Q: The target is the head decoration protein from Rhodobacterales: MTTLTEGNRAGDFVAWEEDGMYSRGVGTIGAGANYQPGAVLGEITATKKLVYWNPNAADGSETVAAVLRTPAYAAEADVTDAVLMKRHCRLKRHGLVYGPDVTTPAHREAAAQALEALGMLVS

The starting nanobody, numbered sequentially along its chain, is: EVQLVESGGGLVQAGESLRLSCAASGSSSGIGAAGWYRQPPGKQREGVAAISSSGGTEYAESVKGRFAISKANAKNTVYLQMNSLRPEDTAVYYCKVKIDLRYYWGQGTQVTVSS

In silico complex, binder last:
């Protein structure tokens, strides 16, 4: 029980964070899917929109950029001002959510390493 | 050893077309996803167009309707057809491709569009 914080149960992938002003950011989620808190995201460089991290892409979304903190219901339209975890936090490995292009344990380990390189420790 | 050869750049007048090619050699595996990026003079590199393994495409708003990315799997080559070129399209263009589990960048090809 000792690894969970009170109040973080649903999509509760954040174990700890520094002051939210340092650890968080905002961004636009591109239309095409609904997203749950904990979604691991990449940014399409041409449009600056965030989508599920796709290790098989070449549009920029193959690089982990953030983890979605709040739900984003973007099935039919972009969602602006989505709250993101971007740095200076510890995330629960089992709370991370991946898109359909993440199919192997190696993909998930690569994502964890990329998150750690951004300053988001994964445990 | 994988090598990428970019070609098709050059100097053209506004309104003309160019076709860039990015051919991969040195691998038995084909190109999966691919993209074109550009670096205008004095600016940061920006995304231009991308094509997924399944053929889905994405474009920067500034080039949508004028540029088309395509992939010829039999030739292991990615293309960027650039129509109705404008002076602001002047940049060094780079291809990025995924082959197996790795990404490769081309060396860049200059495109200069004069008015």
């Amino acid at each position: 029980m000792t690894t969970l914080t009170e109040g973080n149960r649903a999509g509760d992938f954040v174990a700890w964070e520094e002051d939210g002003m340092y650890s968080r950011g905002v961004g636009t989620i591109g239309a095409g899917a609904n997203y749950q808190p904990g979604a691991v995201l990449g940014e399409i460089t041409a449009t600056k929109k965030l989508v599920y991290w796709n290790p098989n892409a070449a549009d920029g979304s193959e690089t982990v950029a953030a983890v979605l903190r709040t739900p984003a219901y973007a099935a039919e339209a972009d969602v602006t001002d989505a709250v993101l975890m971007k740095r200076h936090c510890r995330l629960k490995r089992h709370g991370l959510v991946y898109g359909p292009d993440v199919t192997t344990p190696a993909h998930r380990e690569a994502a964890a390493q990329a998150l750690e390189a951004l300053g988001m420790l994964v445990s | 050893e994988v090598q990428l050869v970019e070609s098709g750049g050059g100097l053209v007048q506004a309104g003309e077309s160019l076709r860039l090619s990015c051919a991969a050699s040195g691998s038995s595996s084909g190109i999966g996803a691919a993209g074109w990026y550009r670096q205008p003079p004095g600016k940061q590199r920006e995304g231009v167009a991308a094509i997924s393994s399944s053929g889905g495409t994405e474009y920067a708003e500034s080039v949508k309707g004028r540029f088309a990315i395509s992939k010829a799997n039999a030739k292991n080559t990615v293309y960027l057809q650039m129509n109705s070129l404008r002076p602001e399209d002047t940049a060094v263009y780079y291809c990025k491709v995924k082959i197996d589990l790795r990404y490769y960048w081309g060396q860049g090809t200059q495109v200069t569009v004069s008015s």

A: All structures here are computed, and each binding change reflects how a model rates that mutant's interface, not a measurement.

Q: What happens with A33S? In the nanobody's CDR1, A33 rests against target A57 and A58.

A: Binding is predicted to weaken sharply, so the starting design remains the template. The model cannot place the mutant reliably. A hydroxyl may be unwelcome where a methyl group meets two alanines.

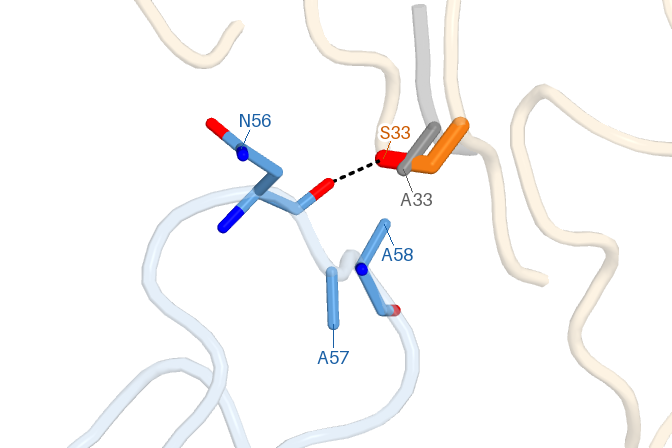
A33S near target N56, A57 and A58, with the old side chain gray, the new one orange and the target's residues blue. These views use one predicted model apiece and draw its polar contacts as dashes; a bond that most other predictions lack is treated as absent in the text.

Q: And A34H with A50I? A34 in CDR1 grazes target A58, while A50 in CDR2 sits against target D59.

A: The pair is predicted to weaken binding greatly and is dropped. No dependable binding geometry emerges. Both edits add bulk that could crowd the target's loop, but their effects cannot be separated.

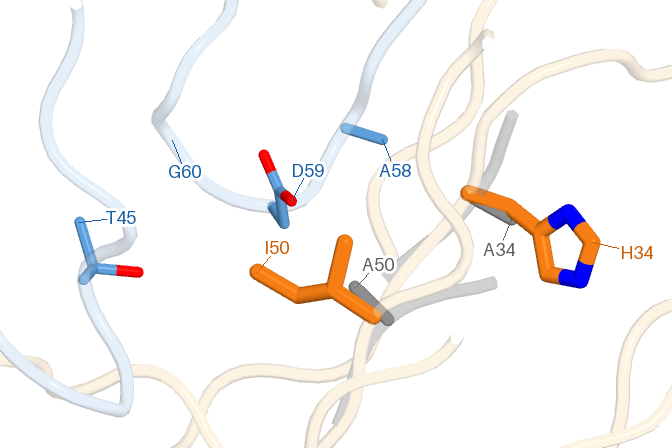
A34H and A50I, overlaid on the template's pose, with target T45, A58, D59 and G60.

Q: What about E58I? This CDR2 glutamate makes only light contact with target I44 and D59.

A: It is predicted to strengthen binding, and this mutant becomes the template. The isoleucine settles against both residues. It probably helps by offering target I44 a nonpolar partner and removing a negative charge near target D59.

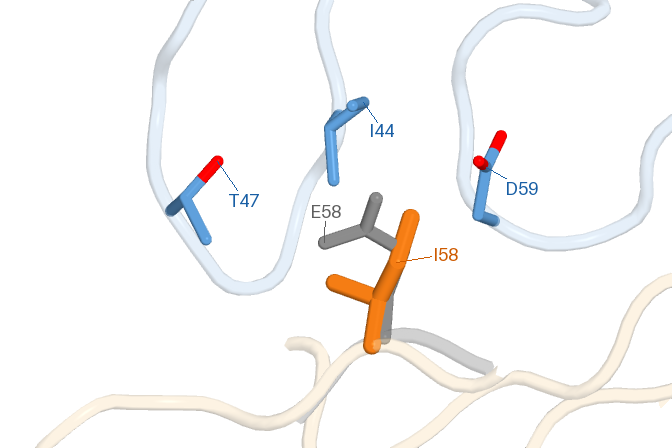
E58I with target I44, T47 and D59.

Q: In CDR3, K98 lies against target N56 and hydrogen-bonds to it and to the backbone of target P55. How does K98F fare?

A: Much weaker binding is predicted, and the template keeps its lysine. The mutant's placement is uncertain. Phenylalanine cannot make the lysine's hydrogen bonds, and in this sequence nothing seems to compensate.

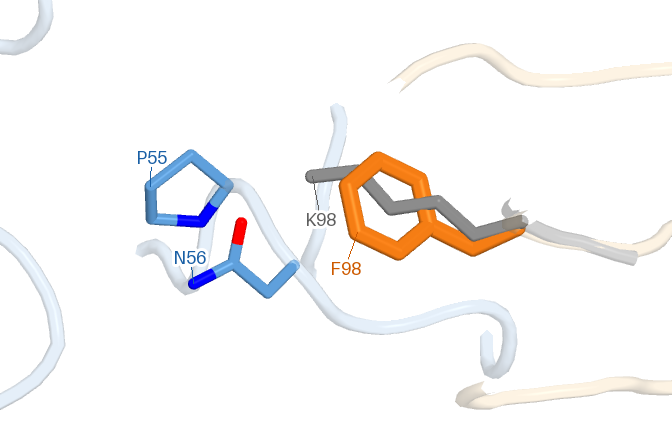
K98F beside target P55 and N56.

Q: Also in CDR3, Y103 hydrogen-bonds to the backbone of target P55 and A57, and contacts target A57, A58 and E62. What does Y103H do?

A: The edit is predicted to strengthen binding, so it joins E58I in the template. Histidine keeps the hydrogen bond to A57 and the contact with E62, but loses the rest. A smaller polar ring may sit more comfortably beside that glutamate, though the contacts alone do not explain the gain.

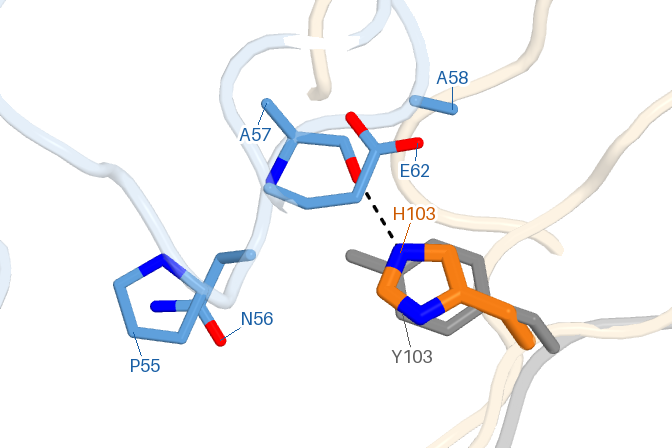
Y103H with target P55, N56, A57, A58 and E62.

Q: Does S28E matter? This CDR1 serine has no lasting contact with the target.

A: Predicted binding is essentially unchanged, and the edit is left out. The glutamate finds no steady partner either, so its charge probably lies too far away to count.

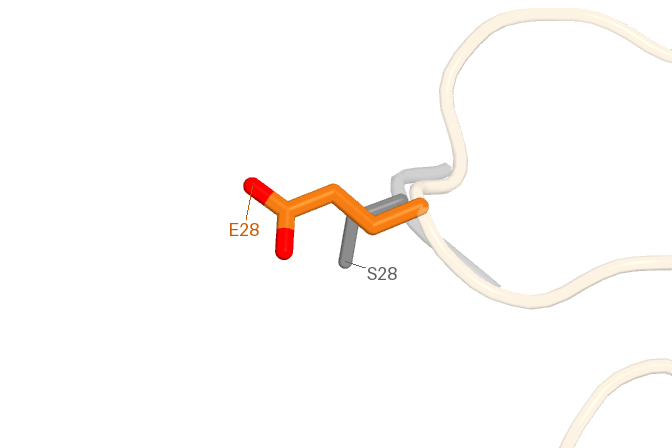
S28E, with no target residue near enough to draw.

Q: What of A33M with K96H? A33 lies against target A57 and A58, and K96 in CDR3 forms a salt bridge with target E62.

A: Together they are predicted to weaken binding severely, and neither is kept. The model finds no convincing arrangement. Methionine may overfill the alanine's space, while the shorter, mostly neutral histidine is a poor substitute in a salt bridge. Either could be responsible.

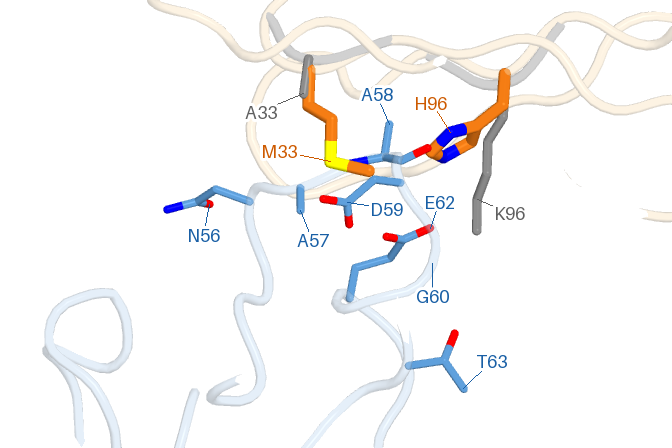
A33M and K96H, overlaid on the template's pose, with target N56, A57, A58, D59, G60, E62 and T63.

Q: And A33L alone, at that same contact with target A57 and A58?

A: This too is predicted to weaken binding greatly, so alanine stays. The mutant has no reliable pose. Leucine is nonpolar like alanine, which suggests that size matters here as well as polarity.

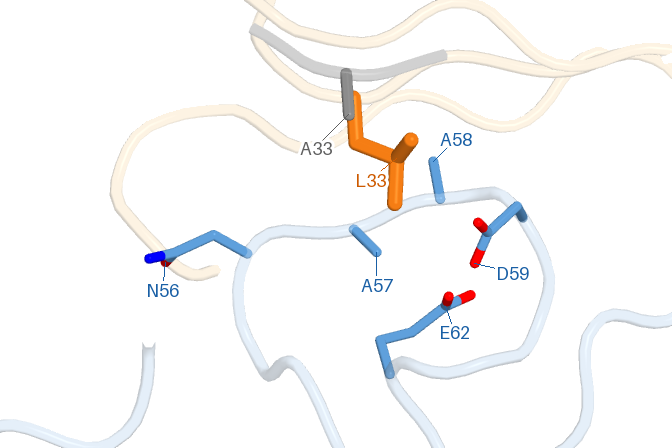
A33L, overlaid on the template's pose, with target N56, A57, A58, D59 and E62.

Q: How about G35L with Y59H? G35 in CDR1 brushes target A58, and Y59 in CDR2 brushes target A46 and T47.

A: A large loss of binding is predicted, and the template stands. The complex cannot be modelled with confidence. Leucine may intrude where glycine leaves room for the target's loop, but the histidine could also contribute.

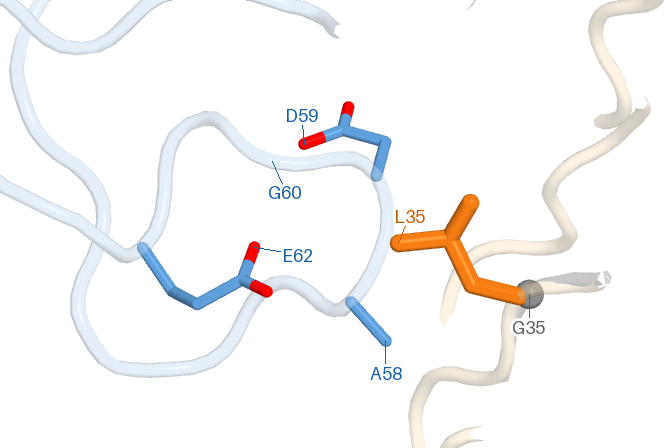
G35L, overlaid on the template's pose, with target A58, D59, G60 and E62.

Q: What does L101G do? This CDR3 leucine makes no consistent target contact.

A: It leaves predicted binding about level and is not adopted. Glycine also stays clear of the target, so the interface appears not to need this side chain.

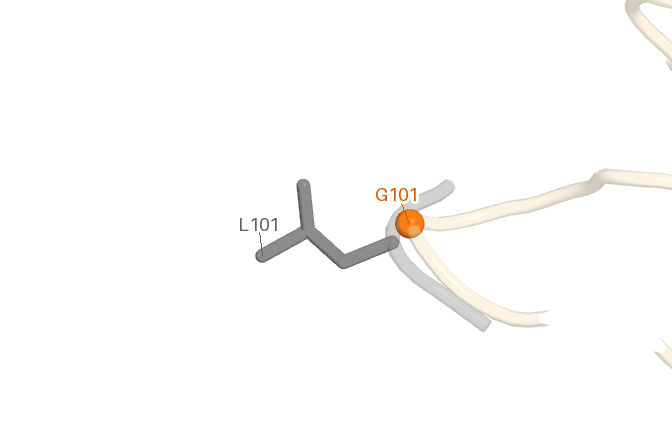
L101G, with no target residue within drawing range.

Q: And Y59L, replacing the tyrosine that grazes target A46 and T47?

A: The prediction shows no real change, so the template keeps tyrosine. Leucine skims the same residues, suggesting that this marginal contact requires neither a ring nor a hydroxyl.

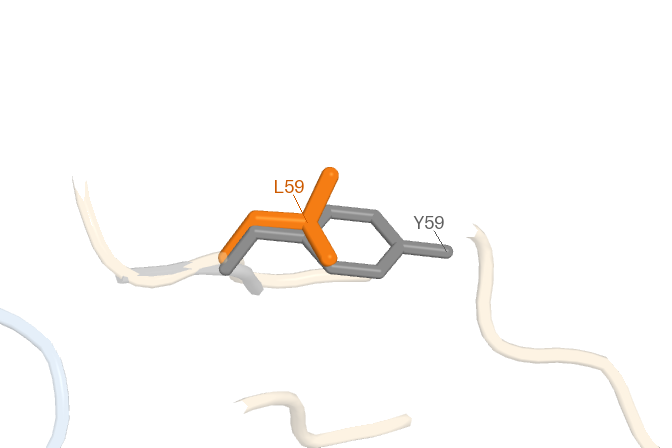
Y59L, with no target residue close enough to show.

Q: The template's H103 hydrogen-bonds to the backbone of target A57 and leans on target E62. What happens with H103W?

A: Tryptophan is predicted to weaken binding sharply, and histidine is retained. No trustworthy pose results. With histidine favored over tyrosine, and tryptophan far behind histidine, the site seems to prefer a compact ring.

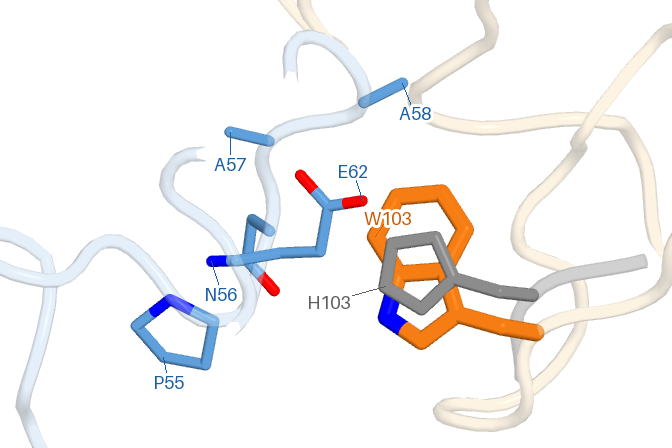
H103W with target P55, N56, A57, A58 and E62.

Q: What about Y59F with K98F? Y59 lightly touches target A46 and T47, while K98 hydrogen-bonds to target N56 and the backbone of target P55.

A: The combination is predicted to strengthen binding, and both edits enter the template. F59 keeps the same faint contacts, while F98 rests on N56 without the hydrogen bonds.

K98F alone had a far poorer prediction when the nanobody still carried Y103. Perhaps the smaller H103 lets a ring fit at 98, or perhaps Y59F contributes. These mutants cannot distinguish the two, but they show that an edit's predicted effect can depend on the rest of the sequence.

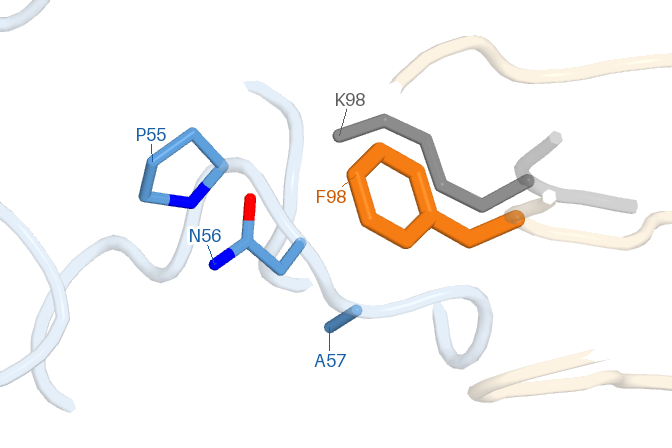
K98F with target P55, N56 and A57.

Q: The nanobody's I58 now sits against target I44. How does I58V compare?

A: Modelled binding hardly moves, and isoleucine stays. The shorter valine only grazes target I44 and D59. Since it performs about as well, the earlier gain may owe more to losing the glutamate than to close packing.

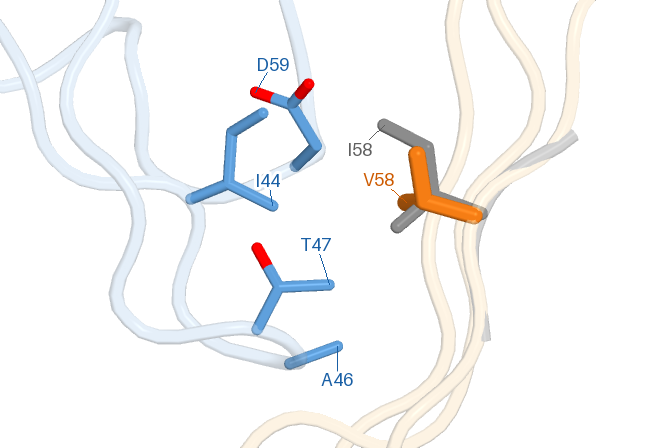
I58V with target I44, A46, T47 and D59.

Q: What does G35P do, where the glycine just reaches target A58?

A: It is predicted to weaken binding substantially and is discarded. The model cannot settle on a placement. Proline adds bulk and restricts the backbone, and either could disturb this close approach.

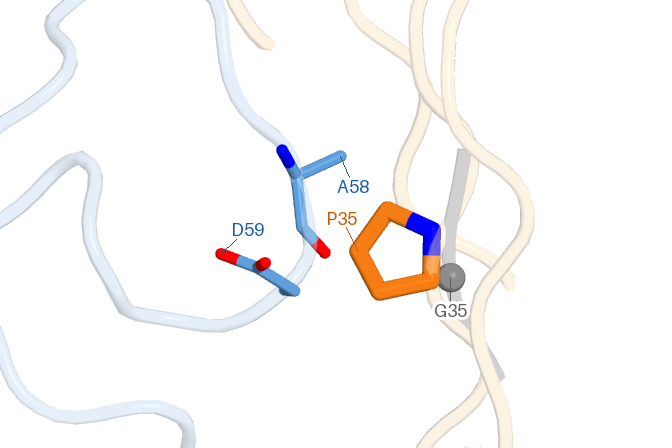
G35P, overlaid on the template's pose, with target A58 and D59.

Q: And A33G with F98V? A33 contacts target A57 and A58, and F98 lies on target N56.

A: Predicted binding falls steeply, so the template is unchanged. G33 only skims target N56 and A58, while V98 contacts target N56, A57 and A58. Touching more residues evidently does not guarantee a better fit. The missing methyl, the missing ring or both may account for the loss.

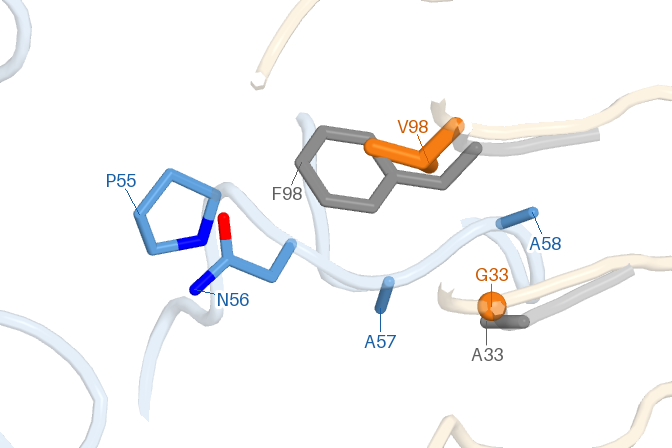
A33G and F98V with target P55, N56, A57 and A58.

Q: How does G35I fare, at that light contact between the glycine and target A58?

A: Isoleucine is predicted to weaken binding greatly, and glycine remains. Again there is no dependable pose. Together with the proline and leucine mutants, this suggests little room for a side chain here.

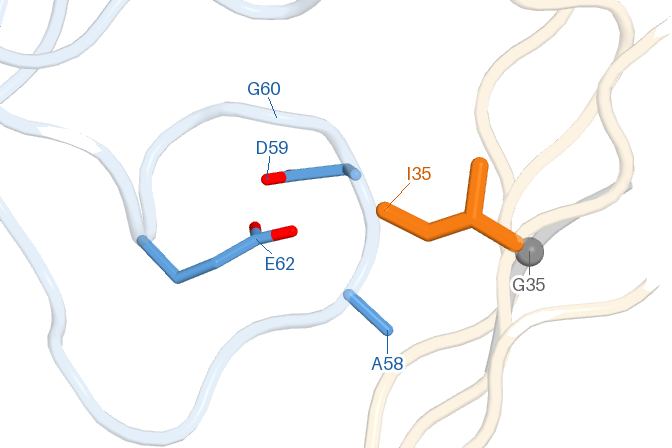
G35I, overlaid on the template's pose, with target A58, D59, G60 and E62.

Q: Which design comes out best?

A: The one carrying E58I, Y59F, K98F and Y103H. Its interface is modelled with confidence, and it is predicted to bind far more strongly than the starting nanobody.

Its sequence is: EVQLVESGGGLVQAGESLRLSCAASGSSSGIGAAGWYRQPPGKQREGVAAISSSGGTIFAESVKGRFAISKANAKNTVYLQMNSLRPEDTAVYYCKVFIDLRHYWGQGTQVTVSS

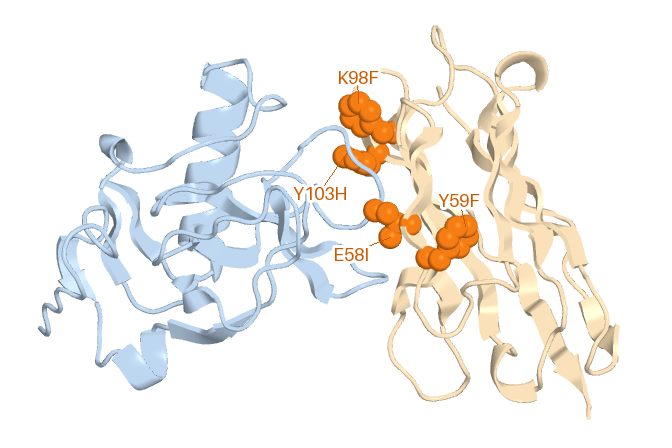
The whole final complex, with the target pale blue, the nanobody pale orange and the side chains that differ from the start as orange spheres.

Q: What does this target want from a binder?

A: The predictions favor a close fit around the target's loop from P55 to E62, with further contacts at target I44 to A46.

Against target A57 and A58, the nanobody does best with alanine at 33 and glycine at 35. Target E62 meets a salt bridge from the nanobody's K96 and the compact ring of its H103, which also hydrogen-bonds to the backbone of target A57. Phenylalanine at nanobody position 98 covers target N56, but is favored only in the company of H103 and F59. At nanobody position 58, near target I44 and D59, isoleucine or valine is preferable to glutamate.

The framework takes part too. The nanobody's Y37 rests on target T45 and hydrogen-bonds to the backbone of target A58 and G60, and its A60 meets target A46. Neither is varied here, so their importance is inferred from contacts. Nanobody A50, against target D59, and A34 and K96 change only in paired edits, so keeping them is a precaution.

On the nanobody, the predictions argue against polarity or extra bulk at 33, bulky residues or proline at 35, and tryptophan at 103. Positions 28 and 101 tolerate the edits tried, as does 59 with leucine, with no predicted gain.